The surface in play here is one end of a small bacterial protein, the DUF2325 domain-containing protein from Siminovitchia terrae: its N-terminal tip, a strand beside it, and nearby loops. The binder is an antibody Fv, with heavy chain HC and light chain LC, each numbered sequentially from its own first residue.

Target sequence: MRSLLIVGADHLGIIPEKLSSLGFDEVLHINGRKAKMVKMSIPENTSYILVLTDYVNHNLSTMIKQRAKKQAIPIFYAKRSWCSIFKALKNIL

Starting binder sequence: VH: EVKLVESGGGLVKPGGSLKLSCAASGFTVSSYEMSWVRQTADKRLEWVASIRDDGRTFYSGSVKGRFTISRDIARNILYLQMSSLRSEDTAMYYCARISNSLSAFDYWGQGTLVTVSA VL: DVVVTQTPLSLPVSLGDQASISCRSSQSPEIKVTYKNREWYLQKPGQSPKLLIYKTSNRFSGVPDRFSGSGSGTDFTLKISRVEAEDLGVYYCFQFAHGLGTFGGGTKLEIK

The two are predicted to dock like this:
Amino acid sequence: MRSLLIVGADHLGIIPEKLSSLGFDEVLHINGRKAKMVKMSIPENTSYILVLTDYVNHNLSTMIKQRAKKQAIPIFYAKRSWCSIFKALKNIL
Amino acid sequence: EVKLVESGGGLVKPGGSLKLSCAASGFTVSSYEMSWVRQTADKRLEWVASIRDDGRTFYSGSVKGRFTISRDIARNILYLQMSSLRSEDTAMYYCARISNSLSAFDYWGQGTLVTVSA
Amino acid sequence: DVVVTQTPLSLPVSLGDQASISCRSSQSPEIKVTYKNREWYLQKPGQSPKLLIYKTSNRFSGVPDRFSGSGSGTDFTLKISRVEAEDLGVYYCFQFAHGLGTFGGGTKLEIK
């Protein structure tokens, strides 16, 4: 079972639909602009984290990176574009 | 010709330990995500643990810290090491395979019964 | 944590009836689910569970076309257009949610 957590942006457009064809059982999204999200925990058993660097609060990005390291969850970085996302994730596909 | 055969179930006292085995044939266990799923007497199904083809392991909250999923690739066997057993762990334990293309449990064993009783 | 509620718990039918089984998952307001794989399993008496539906609406190999799956948001449904005797047993929904696999509580499909 593979769960992808996307952190960043308000809206993902067609990105979740494109990701679903790549073998993820679940794609989760945390809005990158809401300050309250800095306090939330990463869902347990999250398989991978993708941070959308061009649409994310700096404090949230820093917190997610720290928590991903503590939980040993692979973390990837991309811009909110399909080309950037696919390039970032290609080695786990 | 895919087959999964569980073994190692039995009666054990609370606080005890037990190791379950699942012998796989017709496929290579390391090429698939493998899972343990248990069924209690009331017929509820619970996902217990998974090990992915890359070796990463995942556990339900109810068993994390007490159970360990592992595999012996050379013998093509999946294991579940259970420790600190409780009465609520009493169940039929199934070994199940996740299809890579379907992302679903496509083959299940017959199950092995674990009873935790004083 | 994610809760999956399956209804009904018991579904008595006559042969040839349509049957419908529903599952509903809880959702966190902070973490949106943008995609979720949803599955249905049938367990006949004395047997292990068997896959019926994967990825919400796809029938597994050998599953008759009288079975159909659908889902929208937090809700997903299995329908049997004309129940046959071989369809009797316990049906379970499944989803992988917030990093955890979660089964519904089951629905016993039985002759009334």

Look at how the two fit together. The first LC loop, CDR-L1, runs along the target strand from Glu26 to Ile30, with backbone hydrogen bonds to Asp25, Val27 and His29. CDR-L3 sits near the target's Met1, Asp25 and Glu26. On the HC side, CDR-H2 covers the loop around Asn45 and Ser47, while Lys64 forms a salt bridge with Glu44. All of this, structures and outcomes alike, is computed rather than measured, so take every effect on binding as a model's prediction.

Each round changes the best design so far, and a substitution is kept only if the result is predicted to bind better.

### Round 1: LC position 30

Q: Is LC Glu30Asp, in CDR-L1, predicted to be harmful or helpful to the complex with the target?

A: Neither; it is predicted to be roughly neutral, and the starting design stays the best design so far. Glu30 lies against the target's Met40. Asp30 keeps the negative charge but has only slight contact with His29 and Met37. The shorter side chain probably gives up little because the original contact is modest.

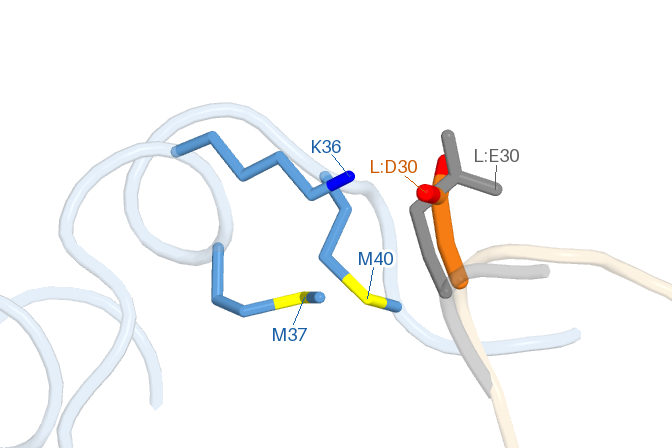
LC Glu30Asp beside target residues Lys36, Met37 and Met40, with the old side chain in gray, the new one in orange and the target in blue. Dashes in these pictures mark polar contacts in a single prediction; the discussion ignores those that don't recur across predictions.

### Round 2: LC positions 33, 96 and 98

Q: Do LC Val33Ile, Phe96Met and His98Phe, one in CDR-L1 and two in CDR-L3, undermine what the best design so far is predicted to do well against the target?

A: Yes, the trio is predicted to undermine it badly, and it is dropped. Before the change, Val33 rests on Leu28, Phe96 covers Met1, Arg2, Ser3 and Asp25, and His98 makes a backbone hydrogen bond to Glu26. The model finds no reliable placement for the variant, so its new contacts can't be read, and the blame can't be divided among the three.

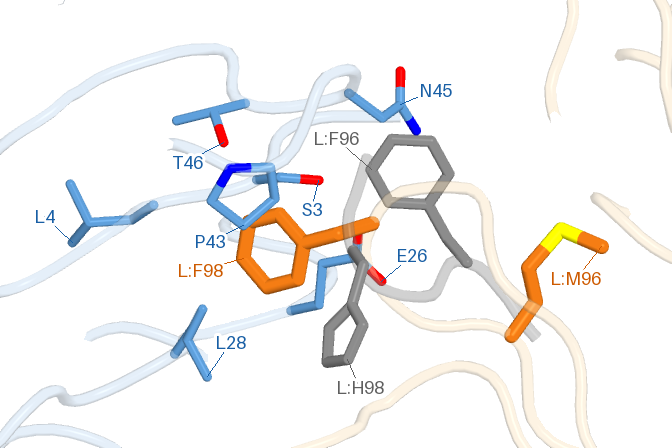
LC Phe96Met and His98Phe near target residues Ser3, Leu4, Glu26, Leu28, Pro43, Asn45 and Thr46.

### Round 3: LC position 96

Q: Does the LC Phe96Trp variant, changed in CDR-L3, outperform the best design so far at predicted binding?

A: Yes, it is predicted to outperform, and Trp96 is carried forward. Phe96 touches Met1, Arg2, Ser3 and Asp25; Trp96 concentrates on Met1 and Asp25. That is a shorter list, so contacts alone don't explain the gain. A larger aromatic surface against Met1 may be part of it.

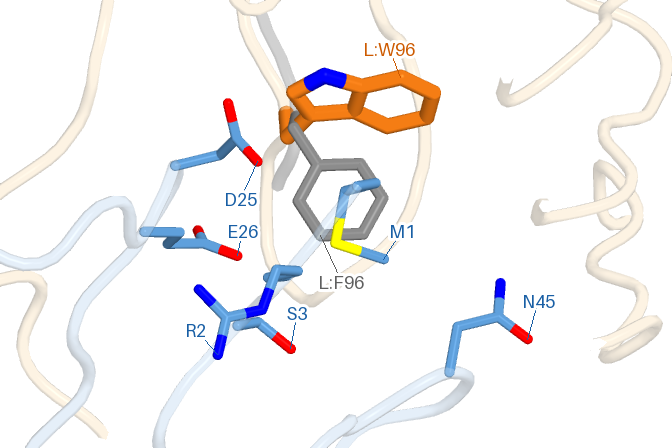
LC Phe96Trp among target residues Met1, Arg2, Ser3, Asp25, Glu26 and Asn45.

### Round 4: LC position 35

Q: Would LC Tyr35Met, in CDR-L1, help or hurt the predicted interaction with the target?

A: Hurt, by prediction, so Tyr35 stays. Tyr35 lies over Ser20 and Val27 and pairs backbone to backbone with Val27. Met35 keeps all of that and adds Phe24 and Asp25, yet still ranks lower. The contacts don't account for this; perhaps the site favors an aromatic ring over a flexible chain.

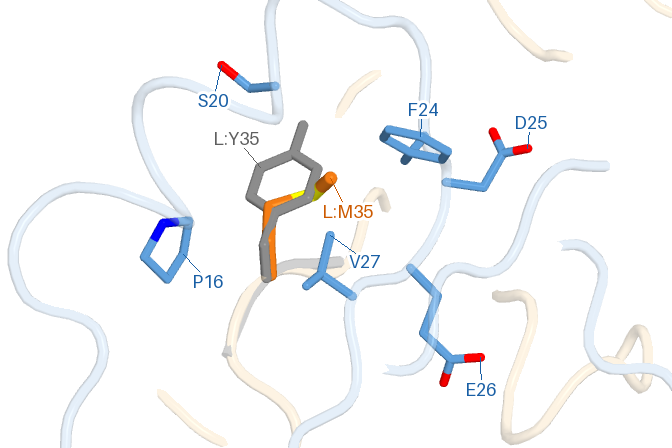
LC Tyr35Met with target residues Pro16, Ser20, Phe24, Asp25, Glu26 and Val27.

### Round 5: LC position 35 again

Q: Is it true, as my colleague thinks, that the LC Tyr35Gly variant is predicted to bind the target more poorly than the best design so far? I would value your opinion.

A: Yes, your colleague is right, as far as the prediction goes, and Tyr35 remains. Gly35 has no side chain to lay over Ser20 and Val27, and the backbone pairing with Val27 goes too. Next door, LC Thr34 loses its side-chain hydrogen bond to the Val27 backbone. Losing the bulk of Tyr35 is the likely cause.

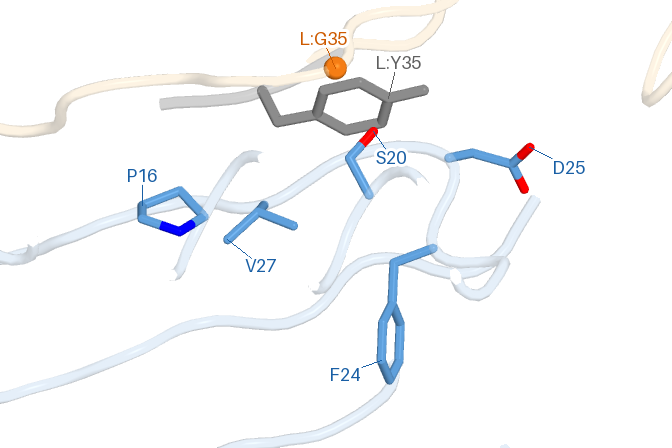
LC Tyr35Gly with target residues Pro16, Ser20, Phe24, Asp25 and Val27.

### Round 6: LC position 96 again

Q: Is LC Trp96Tyr, in CDR-L3, predicted to be harmful or helpful to the complex with the target?

A: Harmful, according to the model, so Trp96 stays. Tyr96 still touches Met1 and Asp25, adds Glu26, and gains a hydrogen bond to the Met1 backbone. Here is the lesson: an extra hydrogen bond doesn't guarantee a better prediction. Tyr is smaller and more polar than Trp, which may suit this spot less well.

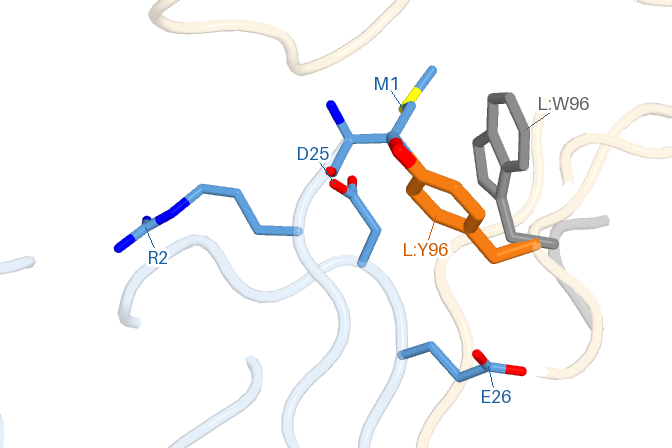
LC Trp96Tyr with target residues Met1, Arg2, Asp25 and Glu26.

### Round 7: LC positions 31, 34 and 35

Q: Do LC Ile31Arg, Thr34Pro and Tyr35Asn, all in CDR-L1, undermine what the best design so far is predicted to do well against the target?

A: Yes, they are predicted to undermine it severely, and none is kept. Ile31 sits among Leu28, Ile30, Met40 and Pro43, while Thr34 and Tyr35 both pair with the Val27 backbone. The variant has no dependable modeled placement. Proline lacks the backbone hydrogen that such pairing often uses, a plausible problem, but the three substitutions can't be separated.

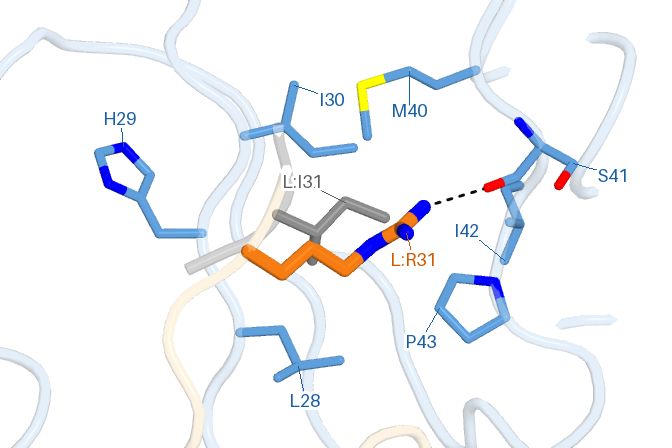
LC Ile31Arg near target residues Leu28, His29, Ile30, Met40, Ser41, Ile42 and Pro43.

### Round 8: LC position 35, a charged option

Q: Does the LC Tyr35Glu variant outperform the best design so far at predicted binding?

A: No, it is predicted to underperform by a wide margin, and Tyr35 stays. Glu35 keeps the backbone pairing with Val27 and touches Pro16, Glu17, Ser20 and Val27. But it brings a negative charge close to the target's Glu17, also negative, and that repulsion is a likely reason for the fall.

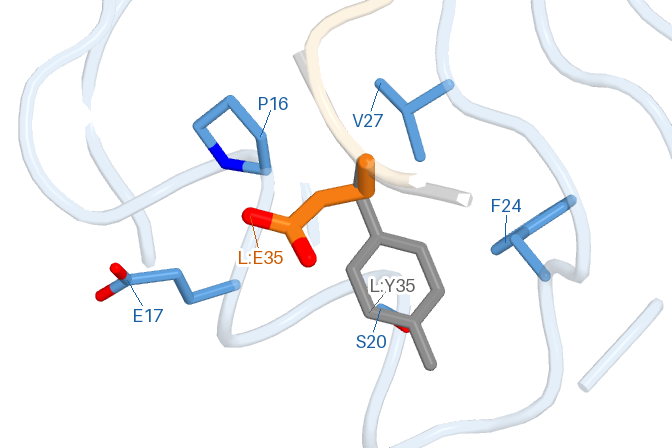
LC Tyr35Glu with target residues Pro16, Glu17, Ser20, Phe24 and Val27.

### Round 9: LC position 99

Q: Would LC Gly99Asn, in CDR-L3, help or hurt the predicted interaction with the target?

A: Hurt, the model suggests, so Gly99 stays. Gly99 makes backbone hydrogen bonds to Glu26 and Asn45. Asn99 loses both and leans on Met1 instead, while the whole binder shifts in the model. HC Glu33 also loses its hold on Met1. The added side chain may be too bulky for the original arrangement.

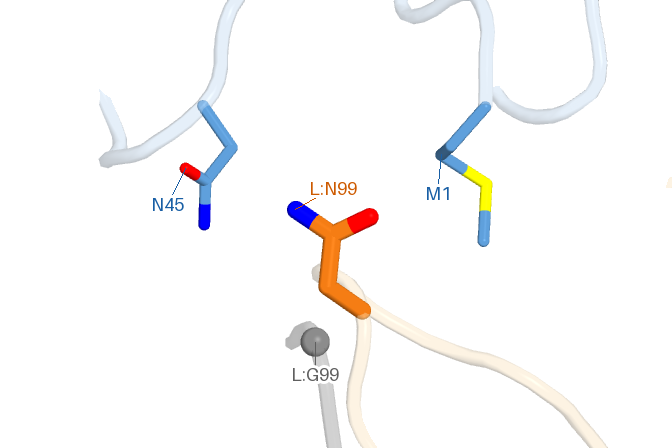
LC Gly99Asn near target residues Met1 and Asn45, with the old binder laid onto the new pose.

### Round 10: HC position 103, LC positions 99 and 100

Q: Is it true, as my colleague thinks, that the variant with HC Ser103Asn in CDR-H3, plus LC Gly99Ser and Leu100Met in CDR-L3, is predicted to bind the target more poorly than the best design so far? I would value your opinion.

A: Yes, your colleague is right by this prediction, and all three are dropped. Ser99 trades the backbone hydrogen bonds to Glu26 and Asn45 for a side-chain one to Asn45. Asn103 has only slight contact with Asp25, as Ser103 does, and Met100 has no lasting contact. HC Glu33 again lets go of Met1. Those losses fit the result, but no single substitution can be blamed.

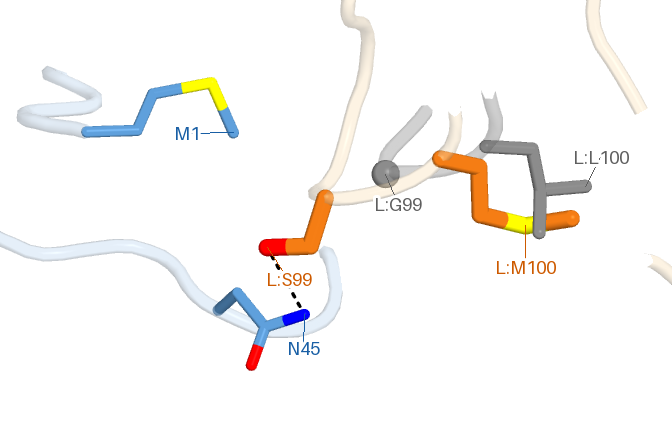
LC Gly99Ser and Leu100Met near target residues Met1 and Asn45, with the old binder laid onto the new pose.

### Round 11: HC position 103, LC positions 30 and 35

Q: Are HC Ser103Tyr in CDR-H3 and LC Glu30Leu and Tyr35Glu in CDR-L1 predicted to be harmful or helpful to the complex with the target?

A: Harmful, and strongly so in the prediction; none is carried forward. Beforehand, Ser103 sits lightly by Asp25, Glu30 rests on Met37, and Tyr35 holds Ser20 and Val27. The new placement is too uncertain to interpret. Tyr35Glu also fares very badly alone, so it may well contribute, but the other two remain untested separately.

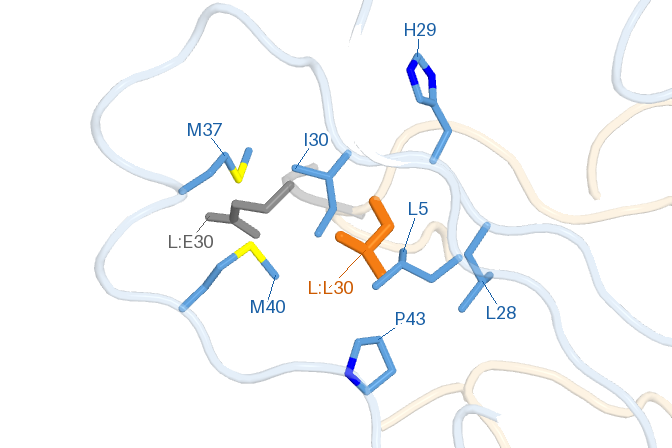
LC Glu30Leu, laid onto the earlier design's pose, near target residues Leu5, Leu28, His29, Ile30, Met37, Met40 and Pro43.

### Round 12: HC position 52

Q: Does HC Arg52Lys, in CDR-H2, undermine what the best design so far is predicted to do well against the target?

A: No, it is predicted to keep pace, but without a gain it isn't adopted. Arg52 only grazes Met1, Arg2, Ser47 and Tyr48. Lys52 keeps the positive charge and gains a hydrogen bond to the Met1 backbone. Meanwhile HC Arg56 loses one to the Thr46 backbone, and HC Phe58 no longer covers Met1. Gains and losses plausibly cancel.

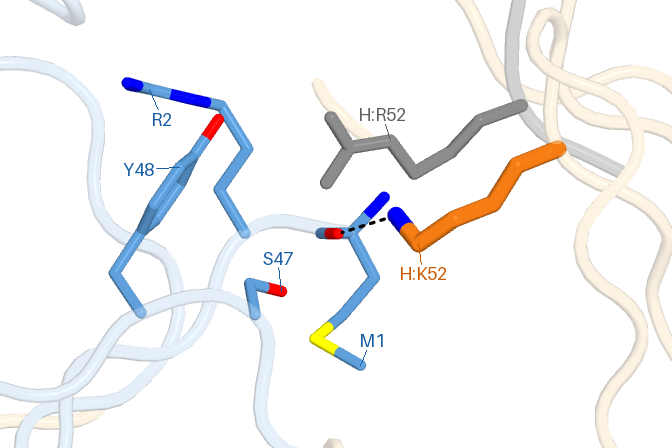
HC Arg52Lys with target residues Met1, Arg2, Ser47 and Tyr48.

### Round 13: LC position 98

Q: Does the LC His98Tyr variant, changed in CDR-L3, outperform the best design so far at predicted binding?

A: Yes, it is predicted to outperform, and Tyr98 joins Trp96 in the best design so far. Both His98 and Tyr98 make a backbone hydrogen bond to Glu26 and lie against Leu28 and Pro43. With the same contacts listed, the cause is uncertain; Tyr's larger aromatic side chain may cover those nonpolar neighbors better.

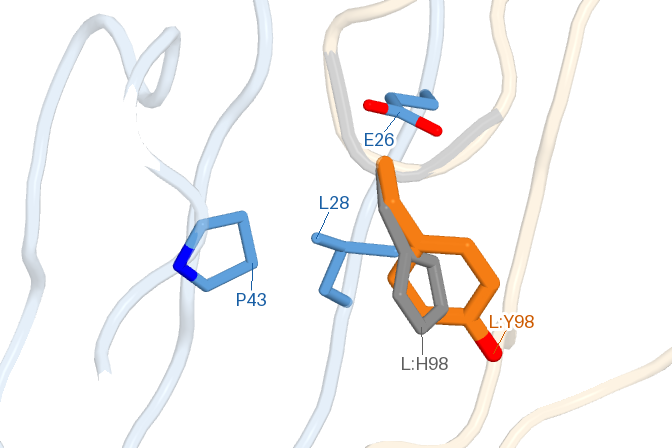
LC His98Tyr with target residues Glu26, Leu28 and Pro43.

### Round 14: HC position 58, LC positions 36 and 99

Q: Would HC Phe58Tyr in CDR-H2, LC Lys36Ser in CDR-L1 and LC Gly99Ser in CDR-L3 together help or hurt the predicted interaction with the target?

A: Help, by prediction, and all three are carried forward. Tyr58 stays against Met1 and Asn45 and adds a hydrogen bond to the Met1 backbone. Ser99 keeps the backbone hydrogen bonds to Glu26 and Asn45 and gains one with Ser3. Ser36 touches Glu26 less than Lys36 does. The new polar contacts may explain the gain, though the credit is shared.

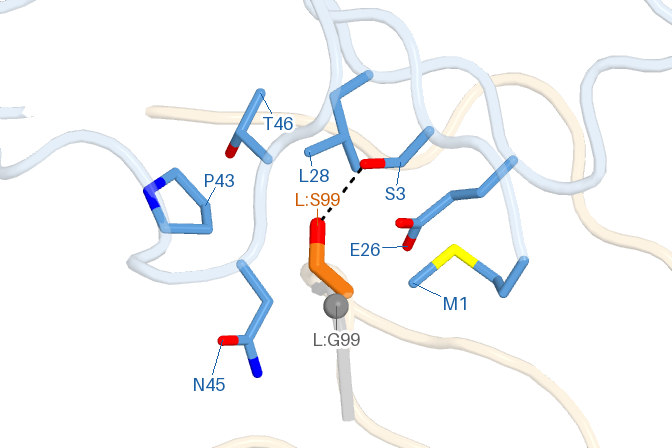
LC Gly99Ser near target residues Met1, Ser3, Glu26, Leu28, Pro43, Asn45 and Thr46.

### Round 15: HC position 33, LC positions 33 and 36

Q: Is it true, as my colleague thinks, that the variant with HC Glu33Phe in CDR-H1 and LC Val33Asn and Ser36Glu in CDR-L1 is predicted to bind the target more poorly than the best design so far? I would value your opinion.

A: Yes, your colleague is right, and the predicted drop is large; all three are rejected. HC Phe33 loses Glu33's hydrogen bond to the Met1 backbone and moves to Asp25. LC Asn33 still touches Leu28, and Glu36 finds no stable partner. Backbone pairing at Val27 and Asp25 breaks as well. Those losses probably matter, but their source can't be isolated.

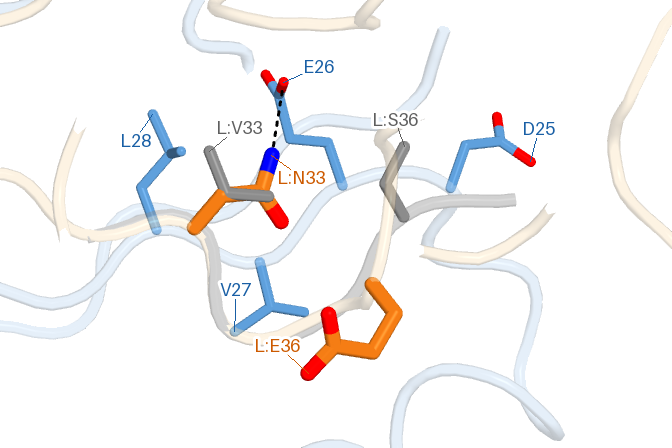
LC Val33Asn and Ser36Glu near target residues Asp25, Glu26, Val27 and Leu28.

### Round 16: HC positions 56 and 58, LC position 36

Q: Are HC Arg56Lys and Tyr58Arg in CDR-H2 and LC Ser36Ala in CDR-L1 predicted to be harmful or helpful to the complex with the target?

A: Neither; together they are predicted to be roughly neutral, and the best design so far stands. Arg58 still covers Met1 and Asn45 but loses Tyr58's hydrogen bond to the Met1 backbone. Lys56 and Ala36 make only light contact, much like the residues they replace. Any individual effects may be small, or may offset one another.

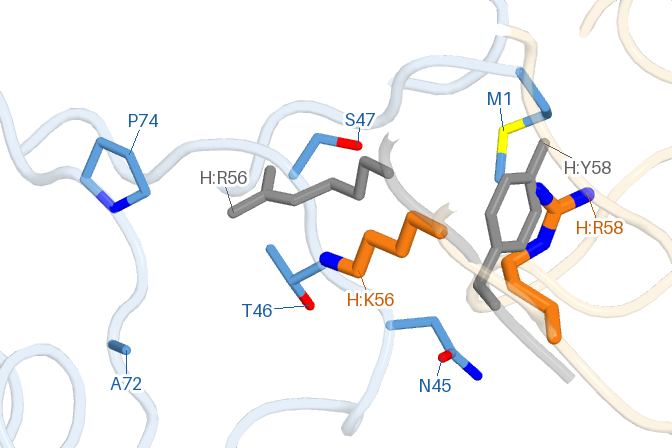
HC Tyr58Arg and Arg56Lys near target residues Met1, Asn45, Thr46, Ser47, Ala72 and Pro74.

### Where the design ends up

The best design overall is the one from Round 14. It carries HC Phe58Tyr and LC Lys36Ser, Phe96Trp, His98Tyr and Gly99Ser, and is predicted to bind far better than the starting design.

Final binder sequence: VH: EVKLVESGGGLVKPGGSLKLSCAASGFTVSSYEMSWVRQTADKRLEWVASIRDDGRTYYSGSVKGRFTISRDIARNILYLQMSSLRSEDTAMYYCARISNSLSAFDYWGQGTLVTVSA VL: DVVVTQTPLSLPVSLGDQASISCRSSQSPEIKVTYSNREWYLQKPGQSPKLLIYKTSNRFSGVPDRFSGSGSGTDFTLKISRVEAEDLGVYYCFQWAYSLGTFGGGTKLEIK

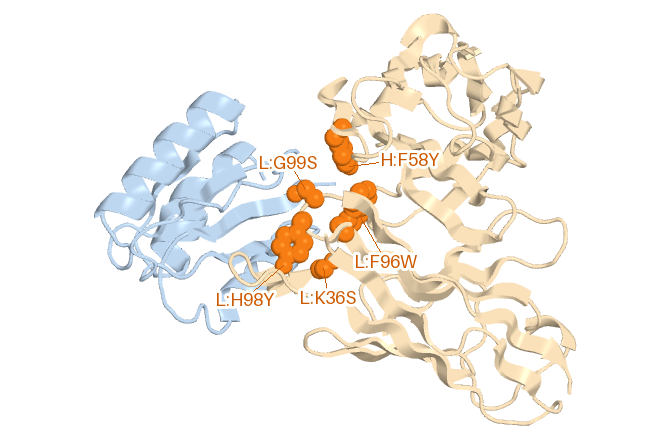
The whole final complex, with the target in pale blue, the binder in pale orange and the side chains that differ from the start as orange spheres.

### What this target wants from a binder

So what do the predictions favor? Along the target strand, they favor a CDR-L1 that keeps its backbone pairing, with an aromatic Tyr at LC 35. Met and Gly are each predicted to be worse there, and Glu much worse, so avoid a negative charge near Glu17. Nonpolar Ile31 and Val33 suit the patch around Leu28, although their replacements were tried only in groups.

At the N-terminal tip, a large aromatic at LC 96 is favored: Trp ranks above both Phe and Tyr beside Met1. At LC 98, Tyr is preferred to His against Leu28 and Pro43. HC Glu33 and Tyr58 both reach the Met1 backbone, but neither has been tested alone.

LC 99 needs a small residue that preserves the backbone hydrogen bonds to Glu26 and Asn45. Asn is predicted to hurt; Ser appears in one losing group and one winning group, so its own value is unsettled. Conservative changes at LC 30 and HC 52 matter little in the model. Above all, protect the contacts that hold the strand and Met1, and don't expect one extra hydrogen bond to make up for losing a well-suited side chain.